# Designing an antibody Fv against a Parabacteroides goldsteinii protein

The target, a helicase associated domain-containing protein, has this sequence: LLSAERIARMDAEGFIWTVDDVWMENYEKLQQFFSENNRWPTARENKLGSWCFVQRRALKKGELSSDRRSLLDKISFPWSLR

The starting Fv has these VH and VL chains: VH: DVQLQESGPSLVKPSQTLSLTCSVTGDSITRRGWSWIRKFPGNRLEYMGFVYSDGLTYYNPSLKSRISITRDTSKNQYYLDLNSVTTEDTATYYCANRQGEYWGQGTLVTVSA VL: DIVLTQSPATLSVTPGNSVSLSCRASQSVSFLLHWYQQKSHESPRLLIKYDDMLVSGIPSRFSGSGSGTDFTLSINSVETEDFGMYFCQQTFGFRSTFGGGTKLEIK

Modelled complex:
């Protein structure tokens, strides 16, 4: 864990929490899917649905980065399906 | 340390095809999405289109019938072809990664008779 | 297409003062709004991505804020190297557009 002072210094020196381009490509595709369909893809429906499943599993396992979690929260991504 | 460099002609005649190459070093082009952007006289920027890391392309609808973006992964290059150019296509052309973190230096292309 | 309107068109400022640049979208772009700087004879340089995420290597005097349709780029204590053009860009869906730019110049 990084201290608050060290995190603030890293931010001041231009360090930011980033996501890679491929992850962002899927994120963009997910936003478009919701925009077009007013629903989220199901896990077996297509590759994007599988990607969503992977994000949910990563969260459950504590392996999802805070940046990725925050970005999915920003679009009200459903972490649990009923 | 990702670097991009545009190359191609600086002068193209009307009705010809404008063909540009973006050479990428410091990363594999299959790991990112890649864009073409142009800047017109008067400082207006236009997003022309992109290719995702998986090869899926999107083109600006105003250019749809004239534009093609392709890749050669063995050369680590991607390309712009713009057909049937007119003087209104005179601009500085940039290659960049989709997320906009890395840009080429830009190449001015003038379309004139 | 989503139109981005930047204001003011030109902003004159004395180094050391702080400024805010506006970008308004014709419809919501959520947080998919990015800010670039372009100086004469240079390529665009990404400053802020996804509304408020400062890009690595960009000075902390730059910050972004806003949501939906109204976005602001703030420069705290402008330095002489900050003068130039500033553009906003939206990437909502697959379509992307740029604003018309704000010129930041020395007063």
């Amino acid at each position: 864990l990084l201290s608050a002072e060290r995190i603030a210094r890293m931010d001041a020196e231009g360090f930011i929490w980033t996501v890679d381009d491929v992850w962002m490509e899927n994120y963009e595709k997910l936003q478009q899917f919701f925009s077009e369909n007013n629903r989220w893809p199901t896990a077996r429906e297509n590759k994007l649905g599988s990607w969503c499943f992977v994000q949910r599993r990563a969260l459950k396992k504590g392996e999802l980065s805070s940046d990725r979690r925050s970005l999915l929260d920003k679009i009200s991504f459903p972490w649990s399906l009923r | 340390d990702v670097q991009l460099q545009e190359s191609g002609p600086s002068l193209v005649k009307p009705s010809q095809t404008l063909s540009l190459t973006c050479s990428v070093t410091g990363d594999s082009i299959t790991r990112r999405g890649w864009s073409w952007i142009r800047k017109f006289p008067g400082n207006r920027l236009e997003y022309m289109g992109f290719v995702y890391s998986d090869g899926l392309t999107y083109y600006n609808p105003s250019l749809k019938s004239r534009i093609s973006i392709t890749r050669d992964t063995s050369k680590n290059q991607y390309y712009l072809d713009l057909n049937s150019v007119t003087t209104e296509d005179t601009a500085t052309y940039y290659c960049a990664n989709r997320q906009g973190e890395y840009w080429g230096q830009g190449t001015l292309v003038t379309v004139s008779a | 297409d989503i139109v981005l309107t930047q204001s003011p068109a030109t902003l004159s400022v004395t180094p050391g003062n702080s400024v805010s640049l506006s970008c308004r979208a014709s419809q919501s772009v959520s947080f998919l709004l990015h800010w670039y700087q372009q100086k004469s004879h240079e390529s665009p340089r990404l400053l802020i991505k996804y509304d408020d995420m400062l890009v690595s290597g960009i000075p902390s005097r730059f910050s972004g804020s806003g949501s939906g349709t109204d976005f602001t780029l703030s420069i705290n204590s402008v330095e002489t190297e900050d003068f130039g053009m500033y553009f906003c860009q939206q990437t909502f869906g697959f379509r992307s557009t740029f604003g018309g730019g704000t010129k930041l110049e020395i007063k």

The site is helical, with charged residues (Asp21, Glu25, Glu28, Lys29) initially facing VH and hydrophobic ones (Met24, Tyr27, Ile75) touching VL. Numbering is sequential along each chain, and residues without a VH or VL label are the target's.

Every structure and binding outcome here is computed, not measured. Each candidate is compared with the reference, the best design so far.

## Candidate 1

Are VH p.Asp54Asn and VL p.Ser30Arg together neutral for binding? No, they are predicted to be highly detrimental.

In the reference, VH Asp54 forms a salt bridge with target Lys29, and VL Ser30 grazes Gln31. Asparagine keeps aspartate's shape but drops its charge, a plausible cost. The candidate has no reliable pose, however, and either substitution could be responsible.

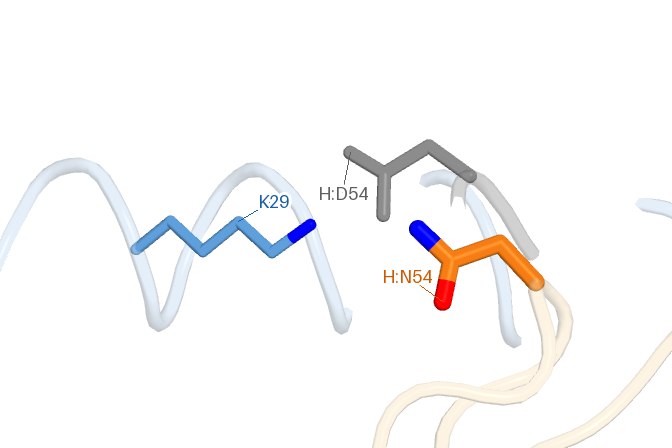
VH p.Asp54Asn near target Lys29, with the old side chain gray, the new one orange and target residues blue. In every panel, a dashed line is a polar contact in that particular model; the discussion ignores those that don't recur across predictions.

## Candidate 2

With VH p.Arg32Leu and VL p.Gly93Ser, would you expect a stronger or weaker binder? Much weaker, the prediction says.

VH Arg32 lies against target Asp21 and pairs with its charge, which leucine cannot do. VL Gly93 only brushes Gln32, though serine would restrict its backbone. With the new pose uncertain, the lost charge is only a suspect.

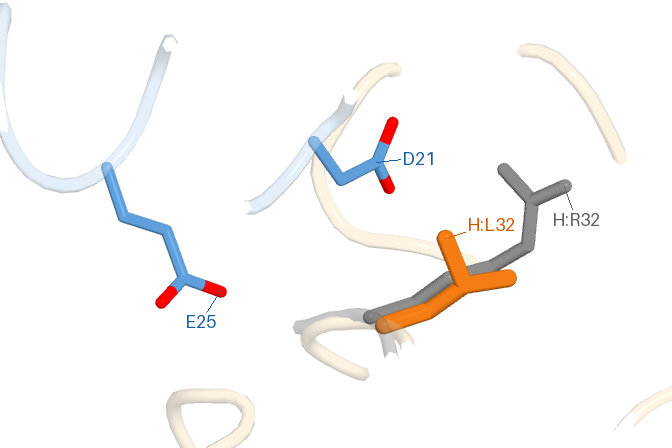
VH p.Arg32Leu laid onto the earlier pose, with target Asp21 and Glu25.

## Candidate 3

Do VH p.Gln99Arg and VL p.Ser30Phe reduce binding? Yes, predicted binding falls.

VH Gln99 rests on target Met24, and VL Ser30 sits just beside Gln31. Both replacements are larger, but the model cannot place this candidate confidently, so contacts offer no explanation.

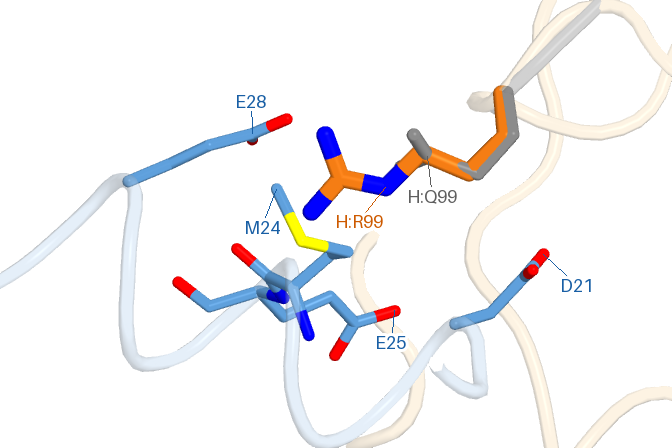
VH p.Gln99Arg laid onto the earlier pose, with target Asp21, Met24, Glu25 and Glu28.

## Candidate 4

True or false: VH p.Arg31Ser with VL p.Phe31Tyr would favor binding? False; predicted binding is about the same.

VH position 31 skims target Asp21 and Val22 with either side chain. VL Phe31 contacts Tyr27, Lys74 and Ile75, while tyrosine retains only Lys74. That packing appears dispensable here. The starting design remains the reference.

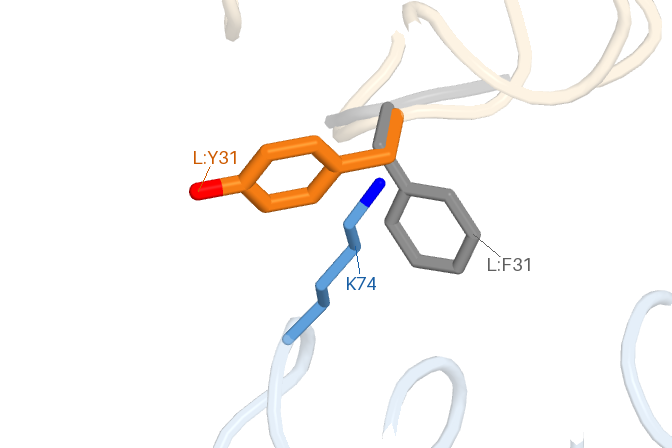
VL p.Phe31Tyr near target Lys74, with the old binder laid onto the new pose.

## Candidate 5

How do VH p.Asp54Tyr, VL p.Met53Trp and VL p.Val55Met affect affinity? Computed affinity decreases sharply.

Neither original VL residue, in CDR-L2, holds a steady contact, while VH Asp54 again loses the charge that pairs with target Lys29. This repeats a suspicion, but no dependable pose emerges, and the added VL bulk may also matter.

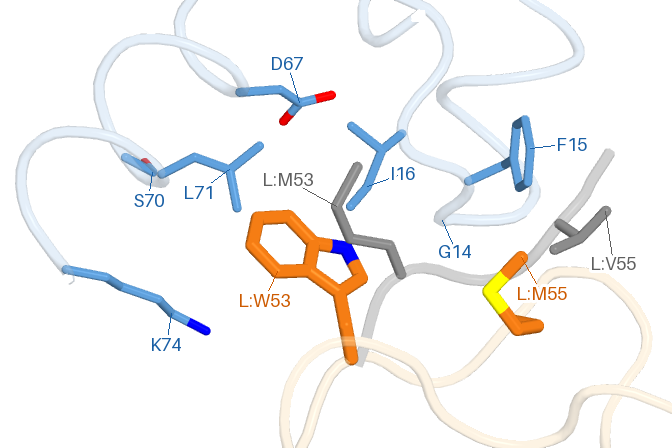
VL p.Met53Trp and p.Val55Met, with target Gly14, Phe15, Ile16, Asp67, Leu71 and Lys74 among the residues drawn.

## Candidate 6

Is combining VL p.Leu54His, p.Ser56Tyr and p.Phe92Asn a neutral change? No, it is predicted to be beneficial.

None of these positions had a stable contact. Now VL His54 hydrogen-bonds backbone to backbone with target Phe15 and Trp17 and packs against Phe15 and Ile16. VL Tyr56 grazes Ile16 and Trp17, while VL Asn92 stays unengaged.

VL Lys49 and Met53 also reach Trp17, although VL Phe31 leaves Tyr27 and VL Leu32 loosens from Gln31. The wider CDR-L2 footprint may explain the gain. All three substitutions enter the reference.

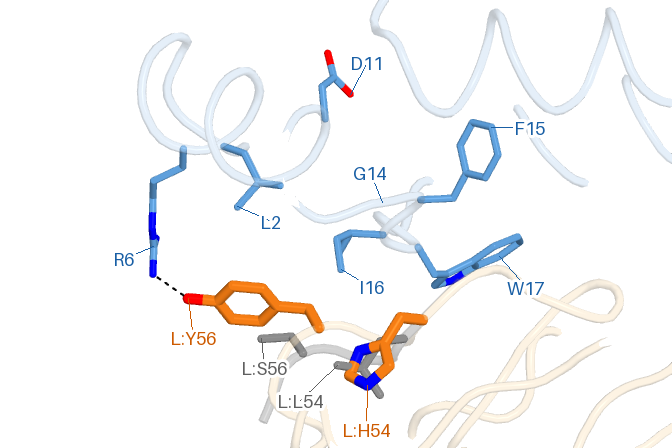
VL p.Ser56Tyr and p.Leu54His, with target Leu2, Arg6, Asp11 and Gly14 through Trp17.

## Candidate 7

Would VH p.Tyr52Ser, VL p.Leu32Tyr and VL p.Lys49Trp make a stronger or weaker binder? A far weaker one, by prediction.

VH Tyr52 covers target Glu25 and Lys29 and hydrogen-bonds to Glu28; serine is too small to fill that space. The other substitutions add bulk where VL Leu32 brushes Gln31 and framework VL Lys49 meets Trp17. A cavity or crowding could be at fault, but the pose is too uncertain to tell.

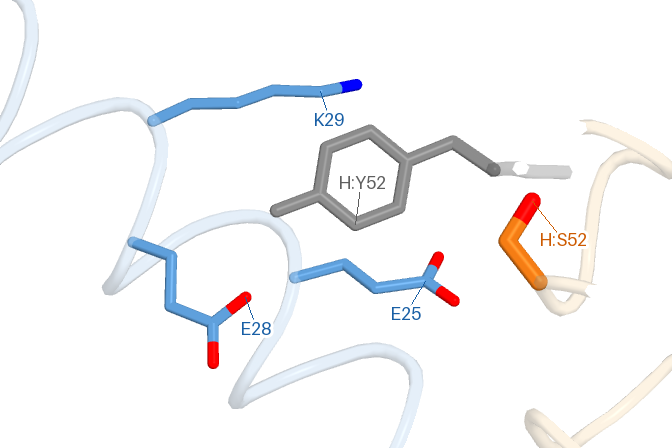
VH p.Tyr52Ser with target Glu25, Glu28 and Lys29.

## Candidate 8

Do VH p.Thr57Ile and VL p.Ser30Phe reduce binding? No, they increase it in the model.

VH position 57 has no steady contact before or after. VL Phe30 lightly touches target Phe34 and Lys74, which serine did not reach, and the pose shifts. VL Leu32 gains packing on Gln31 and Ile75, and VL Tyr50 gains a backbone hydrogen bond to Lys74.

The VH Asn97 bond to Asp21 disappears, as does packing by VL Phe31 on Ile75 and VL Lys49 on Trp17. The benefit may come from this overall reseating. Both substitutions are carried forward.

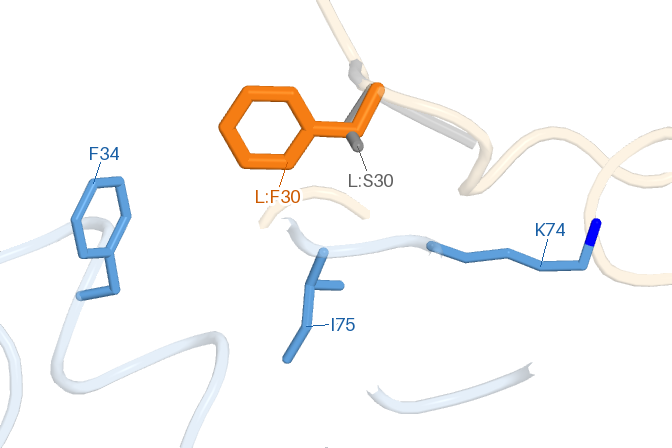
VL p.Ser30Phe with target Phe34, Lys74 and Ile75, the old binder laid onto the new pose.

## Candidate 9

True or false: VH p.Leu56Ile, VH p.Gln99Arg and VL p.Val29Lys would favor binding? True, as computed.

VH Arg99 keeps glutamine's packing on target Met24 and turns its hydrogen bond with Glu28 into a salt bridge, a natural fit for this acidic patch. VH position 56 still only skims Lys29, and VL position 29 stays unengaged. VL Leu32 trades Gln31 and Ile75 for Tyr27, Leu71 and Lys74, while VL Phe31 leaves Lys74.

All three join the reference. It now includes both substitutions from candidate 3, so their effect seems to depend on the surrounding sequence.

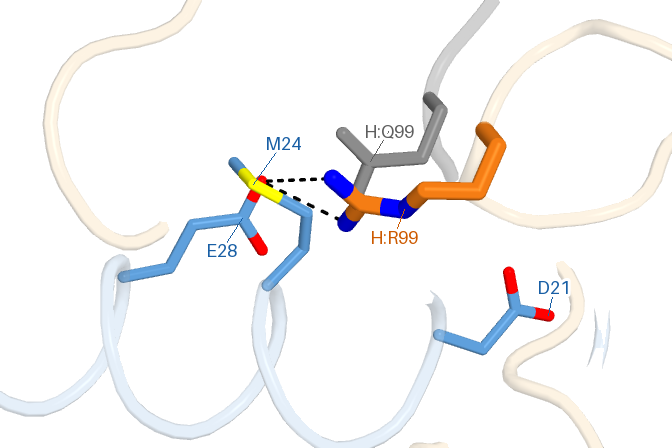
VH p.Gln99Arg with target Asp21, Met24 and Glu28.

## Candidate 10

What do VH p.Arg98Tyr, VL p.Tyr50Leu and VL p.Phe94Tyr do to affinity? Predicted affinity drops steeply.

VH Tyr98 hydrogen-bonds and packs with target Glu28 but cannot reproduce arginine's salt bridge. VL Leu50 preserves the packing on Met24 and Leu71. VL Tyr94 still rests on Gln32, yet loses phenylalanine's backbone bond there and its contact with Lys29. Neighboring VL Gly93 also loses its backbone bond to Gln31. The lost charge and loosened CDR-L3 are both plausible causes.

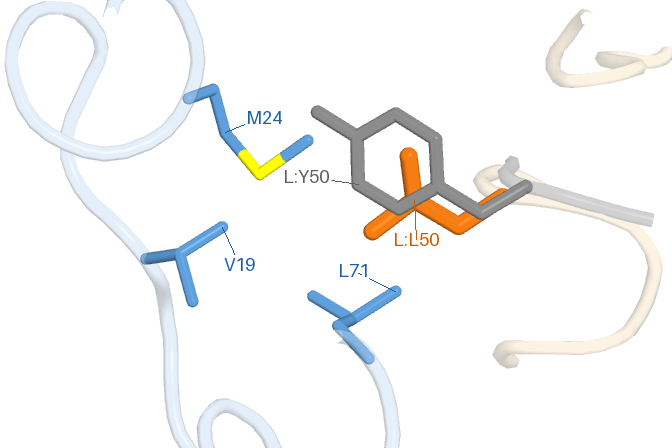
VL p.Tyr50Leu with target Val19, Met24 and Leu71, the old binder laid onto the new pose.

## Candidate 11

Are VH p.Asp27Tyr, p.Ser53Asn and p.Asp54Tyr neutral for binding? No, the model finds them detrimental.

VH position 27 remains peripheral. VH Asn53 gives up serine's hydrogen bonding to target Glu25, and VH Gly33 loses its bond there too. VH Tyr54 removes an acid close to Glu25 but sacrifices the Lys29 salt bridge. Dismantling this polar network probably outweighs the relief from repulsion and a new bridge from VH Arg99 to Asp21.

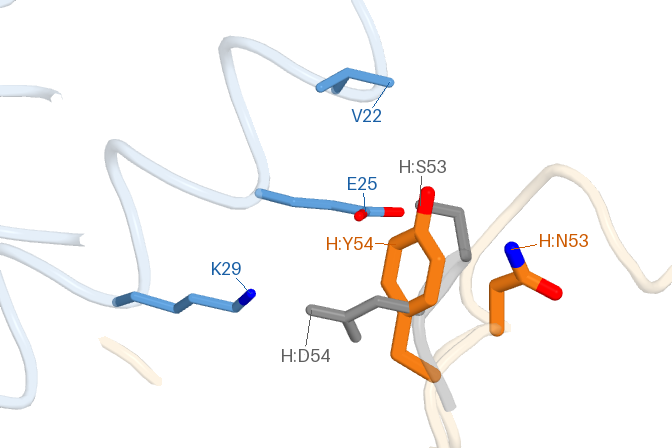
VH p.Asp54Tyr and p.Ser53Asn with target Val22, Glu25 and Lys29.

## Candidate 12

With VH p.Tyr52Phe, VL p.Phe30Tyr and VL p.Tyr50Phe, is the binder stronger or weaker? Neither; predicted binding is comparable.

Each swap keeps an aromatic ring. VH Phe52 loses the hydrogen bond to target Glu28 but still covers Glu25 and Lys29. VL Tyr30 keeps the reference's packing on Phe34 and Ile75 and its backbone bond to Gln31. VL Phe50 stays on Met24 and Leu71. The rings appear to matter more than the hydroxyls, and the reference stands.

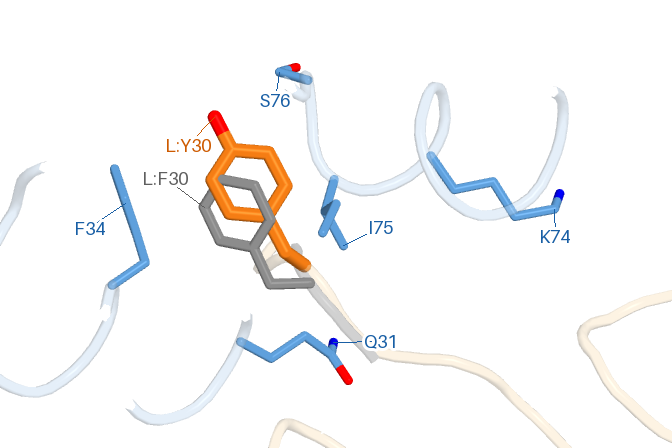
VL p.Phe30Tyr with target Gln31, Phe34, Lys74, Ile75 and Ser76.

## Candidate 13

Do VH p.Arg98Lys, VL p.Asp51Tyr and VL p.Phe94Lys reduce binding? Yes, a large reduction is predicted.

VH Lys98 preserves the salt bridge to target Glu28, but VH Tyr52 and Arg99 lose their polar links to it. VL Tyr51 replaces a salt bridge to Lys74 with packing. VL Lys94 finds a new partner in Glu36 while losing the Lys29 contact and the backbone bond to Gln32. New charge pairs apparently do not compensate for disturbing the established ones and the aromatic packing.

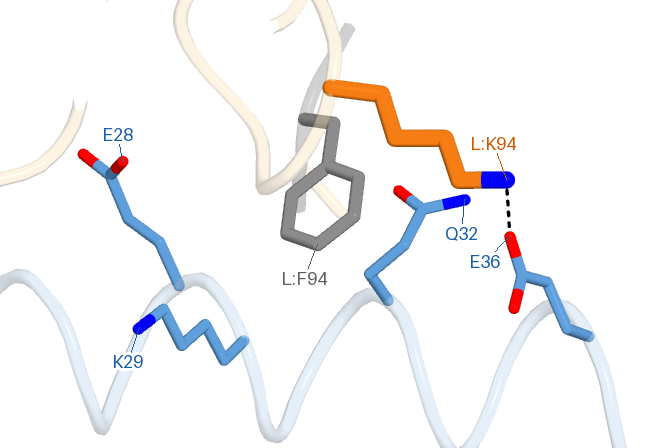
VL p.Phe94Lys with target Glu28, Lys29, Gln32 and Glu36.

## Candidate 14

True or false: VH p.Asp27Gln, VH p.Arg32Ile and VL p.Leu32Pro would favor binding? False; they are expected to disfavor it.

VH position 27 still makes only glancing contacts. VH Ile32 packs on target Thr18 and Asp21 without arginine's salt bridge, although VH Arg99 now supplies one. VL Pro32 merely brushes Tyr27 and Gln31, where leucine nestled against Tyr27, Leu71 and Lys74. Either the lost packing or the altered charge pairing could explain the decline.

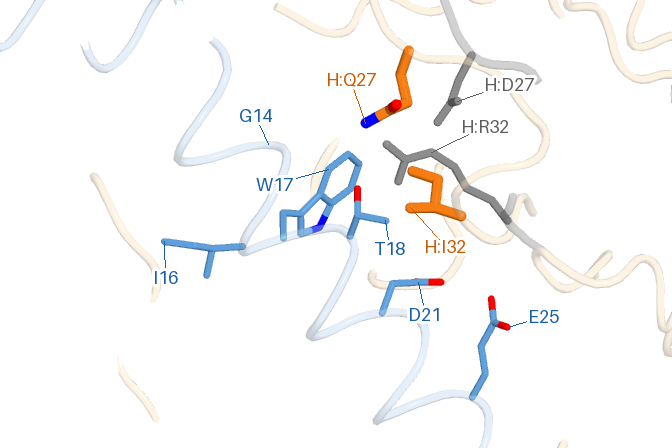
VH p.Arg32Ile and p.Asp27Gln with target Gly14, Ile16, Trp17, Thr18, Asp21 and Glu25.

## Candidate 15

How does affinity respond to VH p.Arg99Asn, VL p.Tyr56Met and VL p.Arg95Glu? There is no discernible predicted effect.

VH Asn99 leaves target Met24 and Glu28 to pack and hydrogen-bond with Asp21, and VH Asn97 regains its bond to Asp21. The VL substitutions give up only faint contacts with Trp17 and Gln32. The new bonds may offset the lost salt bridge, suggesting that arginine is not essential at VH position 99. The reference is unchanged.

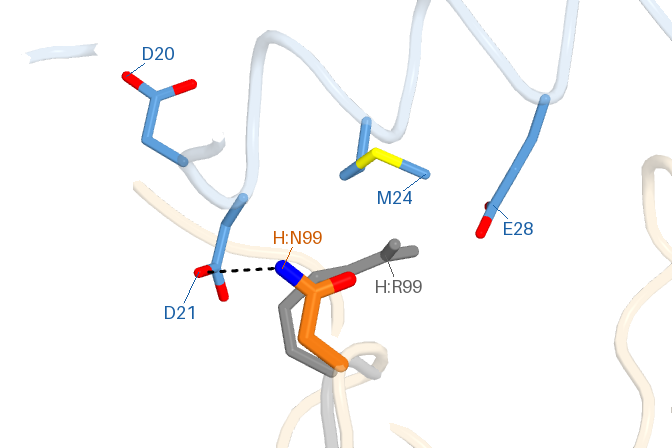
VH p.Arg99Asn with target Asp20, Asp21, Met24 and Glu28.

## What the target wants

The best design is candidate 9, which accumulates the substitutions of candidates 6, 8 and 9. Its interface is confidently modelled, and its predicted binding is far better than at the start.

Its sequence is: VH: DVQLQESGPSLVKPSQTLSLTCSVTGDSITRRGWSWIRKFPGNRLEYMGFVYSDGIIYYNPSLKSRISITRDTSKNQYYLDLNSVTTEDTATYYCANRRGEYWGQGTLVTVSA VL: DIVLTQSPATLSVTPGNSVSLSCRASQSKFFLLHWYQQKSHESPRLLIKYDDMHVYGIPSRFSGSGSGTDFTLSINSVETEDFGMYFCQQTNGFRSTFGGGTKLEIK

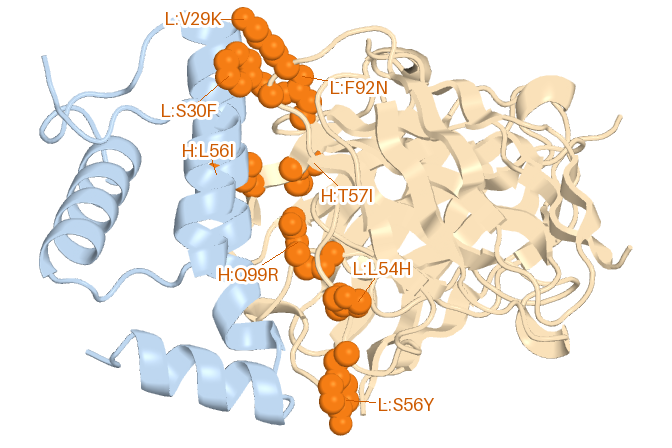
The final complex, with the target pale blue, the binder pale orange and side chains that differ from the start as orange spheres.

The predictions favor complementary charges: VH Arg32 for target Asp21, VH Arg98 for Glu28, VH Asp54 for Lys29 and VL Asp51 for Lys74. They also favor small, polar VH Ser53 beside Glu25, which the VH Gly33 backbone helps hold. VH position 99 accepts arginine or, in the combination tried, asparagine.

For packing, they favor aromatic rings at VH position 52 over Glu25 and Lys29, VL position 30 against Phe34 and Ile75, and VL position 50 on Met24 and Leu71. Phenylalanine or tyrosine serves at each. VL Leu32 suits the patch around Tyr27 and Leu71, and VL Phe94 suits Lys29 and Gln32.

They weigh against removing the charge at VH position 32 or 54, replacing VH Arg98 or VL Phe94, shrinking VH Tyr52, and putting proline or tyrosine at VL position 32. Because substitutions always came in groups, each of these preferences remains an inference.